The target is a BolA family protein from an unclassified Congregibacter: MDAKTVEGMVSDALEGATVNVEGSGANYDITVVSEVFADMRPVRKQQTVYATINEAIASGSIHAVNIRTFTPAEWEEQSA

The starting binder is an antibody Fv, with each chain numbered sequentially: VH: QVQLLESGAVLARPGTSVKISCKASGFTFYLRSMHWVKQRPGQGLEWIGGNYQKSGKTMYDPKFQGRVTITADTSTSTVFMELSSLRSEDTAVYYCARITLVYPHYWGQGTLVTVSS VL: DIQMTQSPSSLSASVGDRVTITCKASQDIIFLLSWYQQKPEKAPKSLIYYADTLQDGVPSRFSGSGSGTDYTLTISSLQPEDFATYYCLQYLNTPLTFGGGTKVEIK

The predicted pose of the binder on its target:
């Protein structure tokens, strides 16, 4: 599954999020910037992103993912 | 304010088809997770299928395979369900619902379909 | 397919009682569970989505909790308008599957 398709799955489920997906084959690095994470505990942030691609993981189209989550404020601080 | 407005009640004969609609209003985003749910008189809720707008995928419960077609018209924010080869056990209320991952869920008012022999 | 076991199927309670309703999934559904209230001859009303997020306009006496396979709807102090049938739904995987419902009746 190409990275653009994975990016689409994540962005479709998380309205207004900025999503970047890198990787190929069955292994992907997923970065998501969204205000939805502001009040979530760390494990819930991971599971929220995981849920967007769960069907692809279950079918074997995605094997492994590395997920990083940020609020817009966290992202701006990091990239400044 | 989100509203899901379904088409009116239908009386149909066995062996015919019915097509019902659900018009969405009050949200500014995609019709990604619009679903149809069946409830027979005095029974629980049963998922029929859903239309996943951005992927373009339509998924159905195998129990309805071959008899149900779900379509959508994004220009009118309307989702449709067509059920063919109607039988008496298809007499039910049919709900449309917006079921999304991390956002509020909504239900239409229901469409009664009565199949009379 | 993910099986949802909702319990109890019915219960009798008095106004002011604390009511708990459970749903158990046959596999981890990672918080993708919602709760709905349905009164006779009415459409379902959304109470809770994403396991524990209260829908706007729903009274704070309703709460959701749980993780993994086990989820609970709690009504902290039952009110007359809460006598209804309640359903859970897992929406992680298709086919989406509802619990069998819990009818909450006046004692």

The site is mostly helical. The heavy chain meets Asp12, Ala13, Thr52 and the loop residue Glu15, while the light chain covers a stretch from Arg44 to Asn54. Below, binder residues are marked heavy or light, and unmarked residues belong to the target. All structures and binding effects described here are computed, not measured.

The first candidate changes light Phe31 to Leu and light Asn93 to Glu, and is predicted to bind much as the starting sequence does. The phenylalanine rests against Gln47, whereas leucine only grazes Gln47 and Arg44. Glutamate gives up the asparagine's hydrogen bond to Asn54. Neither contact appears essential, and the starting design remains the parent sequence.

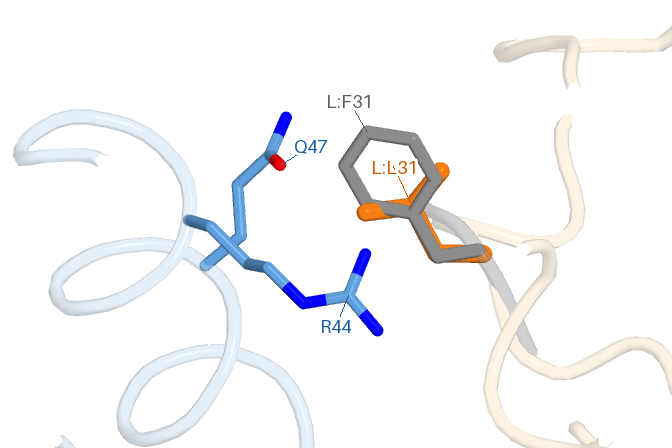
Light Phe31 to Leu near Arg44 and Gln47, with the old side chain gray, the new one orange and target residues blue. Dashes in these pictures mark polar contacts in a single prediction; the text follows the consensus of the predictions, so the two can differ.

Carrying heavy Arg98 to Trp, heavy Tyr103 to Ala and light Asp52 to Ser, the binder is expected to bind far worse than the parent sequence. No reliable pose emerges. In the parent, heavy Tyr103 lies against Glu15 and hydrogen-bonds to its backbone, heavy Arg98 brushes the same residue, and light Asp52 forms a salt bridge with Arg44. The mutations plausibly remove polar anchors from both chains at once.

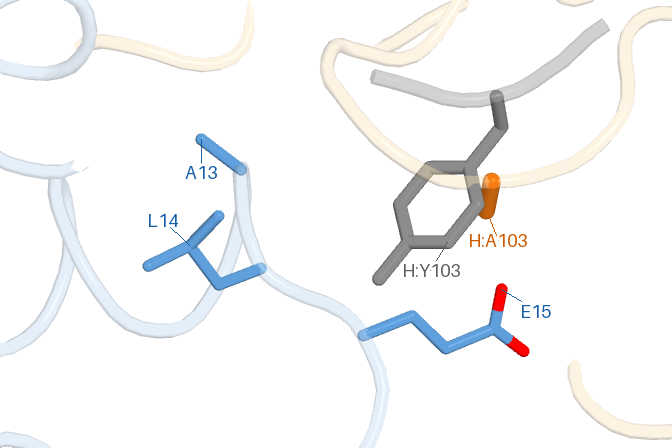
Heavy Tyr103 to Ala, with Ala13, Leu14 and Glu15.

The predicted effect of heavy Lys54 to Leu, heavy Leu101 to Gln and light Leu32 to Ala is that binding gets much weaker. The complex cannot be placed with confidence. The lysine has no stable contact to lose, but heavy Leu101 covers Ala13 and Thr52, and light Leu32 covers Ala51. Making one leucine polar and shortening the other probably costs hydrophobic contact with these small residues.

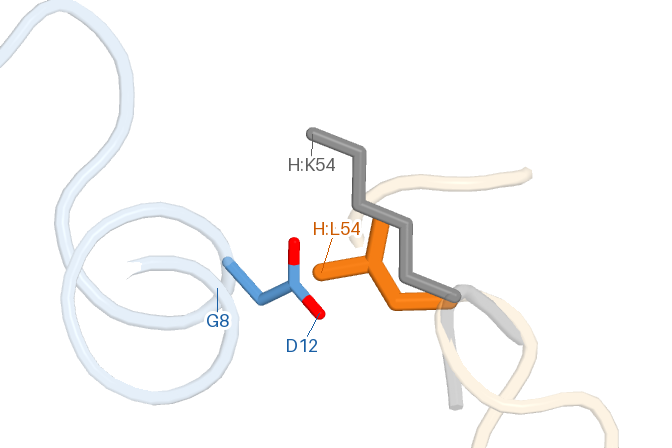
Heavy Lys54 to Leu near Gly8 and Asp12, with the variant laid onto the earlier pose.

After light Thr53 to Tyr and light Asn93 to Ser, modelled binding is better than that of the parent sequence. The threonine only skims Arg44, and the longer tyrosine skims Met40 as well. Serine trades the Asn54 hydrogen bond for a slight touch on Glu55, while light Phe31 settles against Arg44. These modest changes do not clearly explain the gain. Both mutations are carried forward.

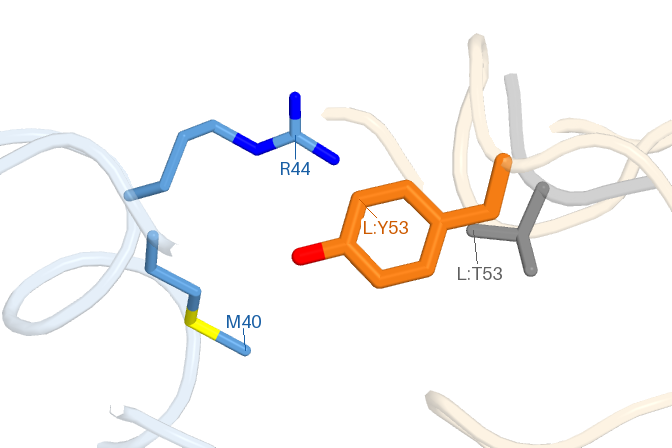
Light Thr53 to Tyr, with Met40 and Arg44.

Changing heavy Lys54 to Arg and light Tyr50 to Trp weakens predicted binding. In the parent, the lysine now lies on Ala51 and Thr52 and bonds to the Ala51 backbone; arginine rests on Asp12 instead. Tryptophan keeps the backbone hydrogen bond with Arg44 and packs on Met40 and Thr48, but lacks the tyrosine's hydrogen bond to Thr48. A salt bridge from heavy Arg98 to Glu15 also disappears. New contacts with Asp39 and Arg41 apparently do not compensate.

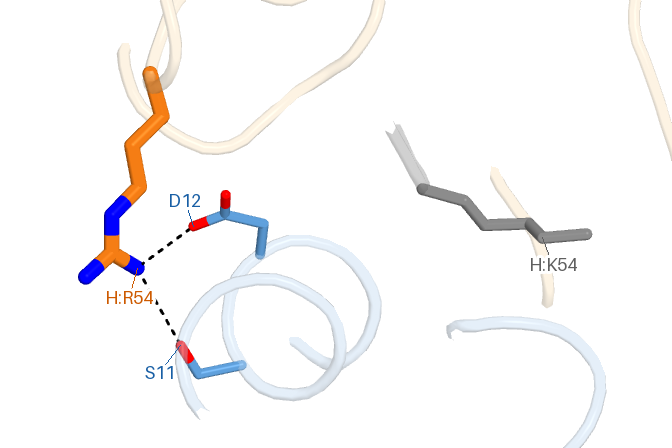
Heavy Lys54 to Arg near Ser11 and Asp12, with the old binder laid onto the new pose.

With heavy Tyr52 to His and light Phe31 to Met, the binder is predicted to bind better than the parent sequence. The tyrosine hardly reaches Glu55, whereas histidine packs against Asp12. Methionine sits more loosely on Arg44 and Gln47 than the ring it replaces. Salt bridges form from heavy Lys54 to Asp12 and from heavy Arg32 to Glu15, so better charge pairing may underlie the gain. This candidate becomes the parent.

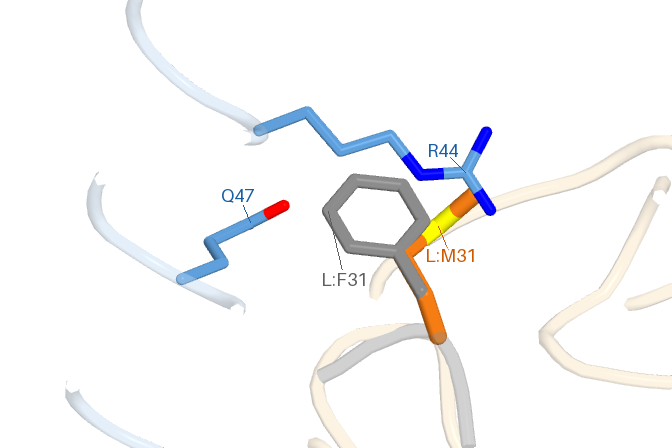
Light Phe31 to Met, with Arg44 and Gln47.

The expected effect of heavy Ser55 to Ile, heavy Tyr103 to Ala and light Met31 to Phe is weaker binding. Heavy position 55 makes no lasting contact either way, and the phenylalanine regains packing on Arg44. Alanine, however, loses both the packing and the backbone hydrogen bond at Glu15, which is the likeliest cost.

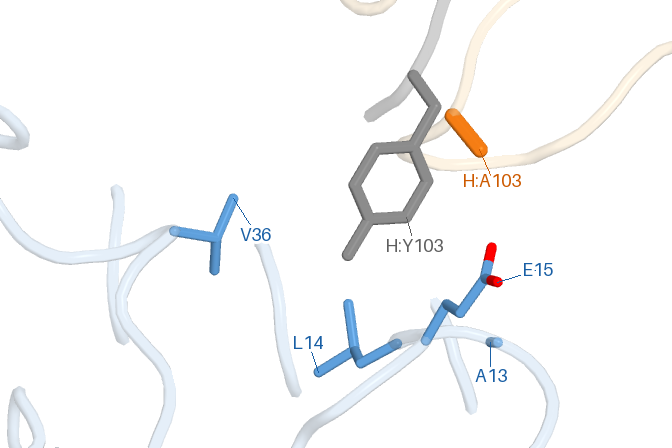
Heavy Tyr103 to Ala, with Ala13, Leu14, Glu15 and Val36.

Computed binding after light Tyr50 to Trp and light Tyr53 to Glu is far worse than that of the parent sequence. The pose becomes uncertain. Tryptophan again removes the hydroxyl available to Thr48, and glutamate puts a charge where a ring borders Met40. Nearby Arg44 might seem a natural partner for that charge, but no benefit is evident.

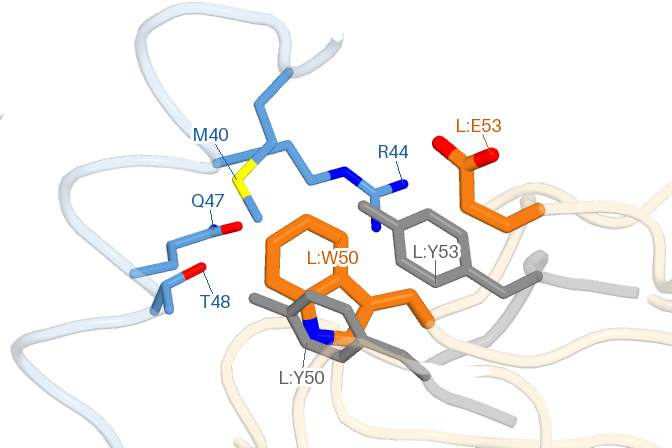
Light Tyr50 to Trp and light Tyr53 to Glu, with Met40, Arg44, Gln47 and Thr48.

Mutating heavy Tyr103 to Val and light Tyr53 to Trp is predicted to weaken binding. Tryptophan packs on Val36 and Met40, a fuller contact than the tyrosine makes. Valine, like alanine, fails to hold Glu15, and heavy Arg32 loses a hydrogen bond to the Asp12 backbone. The added hydrophobic contact seems not to repay these losses.

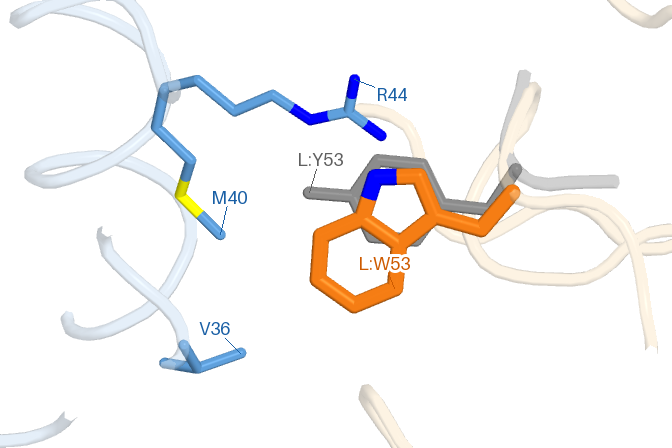
Light Tyr53 to Trp, with Val36, Met40 and Arg44.

Carrying light Ile30 to Val and light Tyr50 to Leu, the binder is modelled as binding far worse than the parent sequence. No dependable structure results. Valine shortens a side chain that rests on Ala51, and leucine offers neither a flat ring for Arg44 nor a hydroxyl for Thr48. Either change could contribute.

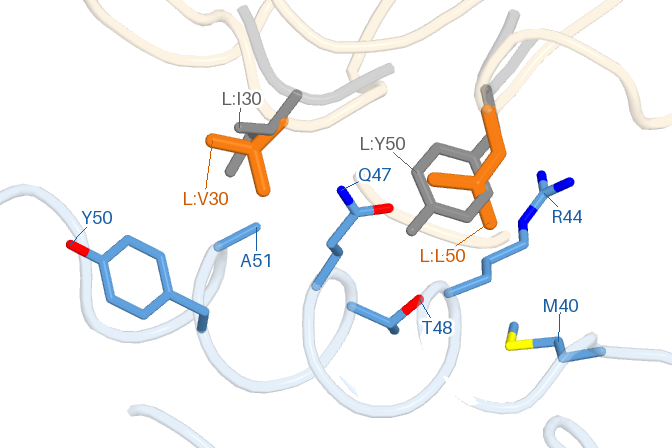
Light Tyr50 to Leu and light Ile30 to Val, with Met40, Arg44, Gln47, Thr48, Tyr50 and Ala51 of the target.

The predicted effect of heavy Lys54 to Arg and light Ser93 to Asn is that binding gets neither stronger nor weaker. Arginine reproduces the lysine's packing and salt bridge at Asp12, suggesting that either cation serves. Asparagine restores the hydrogen bond to Asn54, which again seems to matter little. The parent is retained.

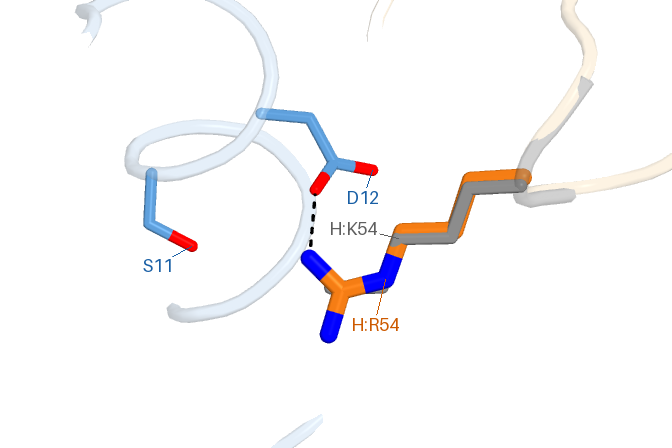
Heavy Lys54 to Arg, with Ser11 and Asp12.

After heavy Lys57 to Tyr and light Tyr50 to Phe, expected binding is far worse than that of the parent sequence. Phenylalanine preserves the packing and backbone bond at Arg44 but, having no hydroxyl, drops the bond to Thr48. Replacing the lysine removes a salt bridge to Glu55, and heavy Tyr103 no longer packs on Glu15. The ring alone may not suffice at light position 50, though the lost charge pair could share the blame.

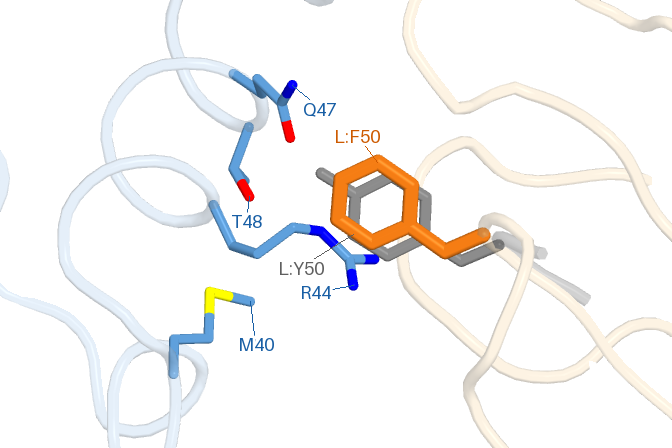
Light Tyr50 to Phe, with Met40, Arg44, Gln47 and Thr48.

Together, heavy His52 to Lys, heavy Lys54 to Arg and light Leu32 to Val greatly improve predicted binding. The new lysine leaves Asp12 to pair with Glu55, taking over from heavy Lys57. Arginine keeps the Asp12 salt bridge and adds a backbone hydrogen bond, while valine draws back from Ala51. Heavy Arg32 shifts its salt bridge to Asp12, and heavy Arg98 pairs with Glu15. This denser charge network is a plausible cause, but no mutation is isolated, and the same arginine earlier came without a gain. All three enter the parent sequence.

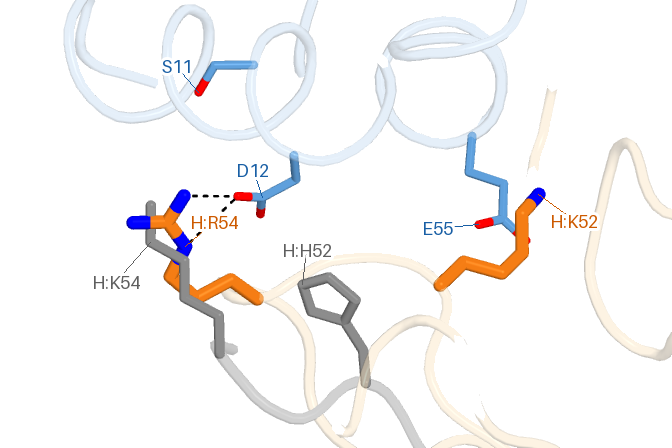
Heavy Lys54 to Arg and heavy His52 to Lys, with Ser11, Asp12 and Glu55.

Given heavy Ser55 to Ile, heavy Tyr103 to Ala and light Met31 to Phe, the binder is predicted to bind far worse than this new parent. Heavy Tyr103 now spans Glu15 and Val36, whereas alanine scarcely reaches Glu15. Isoleucine finds no partner, and the salt bridges from heavy Arg32 to Asp12 and heavy Lys52 to Glu55 break. Phenylalanine packing on Arg44 and a renewed heavy Arg32 bridge to Glu15 appear insufficient.

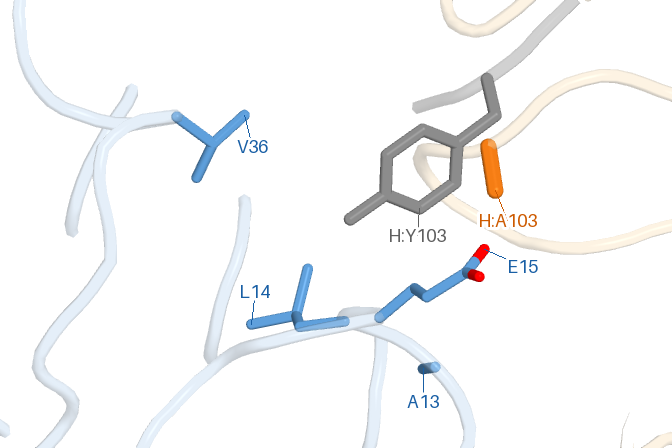
Heavy Tyr103 to Ala, with Ala13, Leu14, Glu15 and Val36.

The modelled effect of heavy Phe29 to Ser, heavy Ser55 to Ile and light Met31 to Phe is stronger binding. Serine hydrogen-bonds to Glu15, where the old ring had no steady contact. Isoleucine now packs on Asp12, and light Phe31 on Arg44. The salt bridges to Asp12 are lost, but heavy Arg32 pairs with Glu15 and heavy Lys57 resumes the pairing with Glu55. Two of these mutations also accompanied heavy Tyr103 to Ala, which strengthens the suspicion that the alanine caused those losses. This candidate becomes the parent.

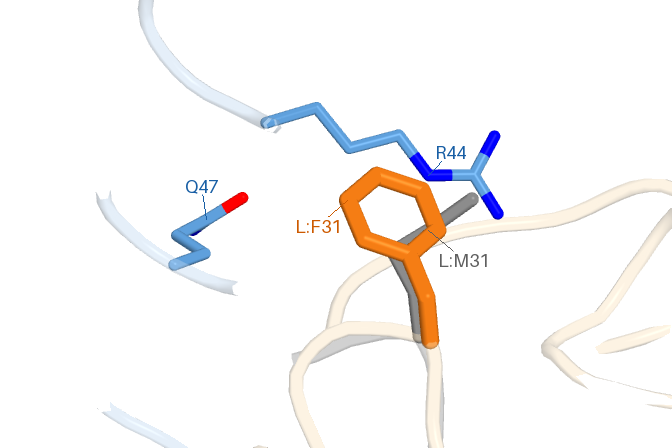
Light Met31 to Phe, with Arg44 and Gln47.

Predicted binding after heavy Ser29 to Phe and light Val32 to Leu is far worse than that of the parent sequence. The serine's hydrogen bond to Glu15 vanishes, and leucine touches Ala51 no more firmly than valine. Packing is lost between heavy Ile55 and Asp12, heavy Tyr103 and Val36, and light Leu92 and Ala51. Salt bridges to Asp12 and Glu55 return without rescuing the candidate, so charge pairing alone seems not to decide the outcome.

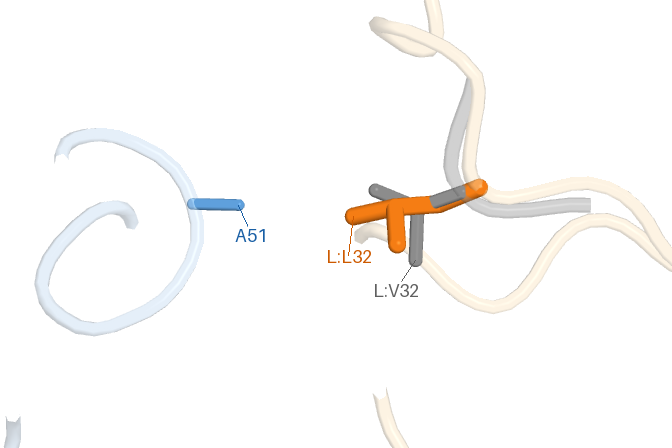
Light Val32 to Leu, with Ala51.

The best design is therefore the candidate that introduced heavy Ser29, which has a confidently modelled interface and is predicted to bind far better than the start: VH: QVQLLESGAVLARPGTSVKISCKASGFTSYLRSMHWVKQRPGQGLEWIGGNKQRIGKTMYDPKFQGRVTITADTSTSTVFMELSSLRSEDTAVYYCARITLVYPHYWGQGTLVTVSS VL: DIQMTQSPSSLSASVGDRVTITCKASQDIIFVLSWYQQKPEKAPKSLIYYADYLQDGVPSRFSGSGSGTDYTLTISSLQPEDFATYYCLQYLSTPLTFGGGTKVEIK

It differs from the start by heavy Ser29, Lys52, Arg54 and Ile55, and by light Val32, Tyr53 and Ser93.

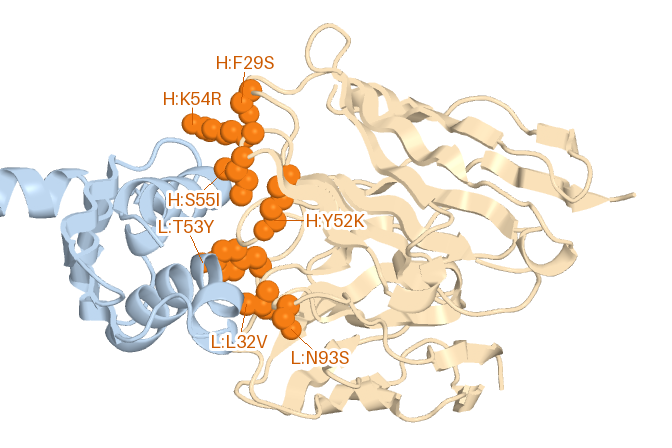
The final complex, with the target pale blue, the binder pale orange and side chains that differ from the start as orange spheres.

The predictions favor two tyrosine anchors. Heavy Tyr103 lies across Leu14, Glu15 and Val36 and bonds to the Glu15 backbone. Light Tyr50 packs on Arg44 and bonds to Thr48, with light Phe31 and the acidic light Asp52 also engaging Arg44. Every candidate replacing either tyrosine fares worse, although each carries other mutations too.

Toward the acidic Asp12, Glu15 and Glu55, the predictions favor cations at heavy positions 32, 52, 54 and 57, whose pairings shift between designs. A small hydrogen-bond donor at heavy 29 suits Glu15, and heavy Ile55 can pack on Asp12. Around Ala51, they favor aliphatic side chains such as heavy Leu101, light Ile30 and light Leu92. Light positions 31 and 93 appear tolerant. The changes to avoid are shrinking heavy Tyr103, trading light Tyr50 for a residue without its hydroxyl and, more tentatively, stripping hydrophobic cover from Ala51 or a charged partner from Arg44 or Glu55.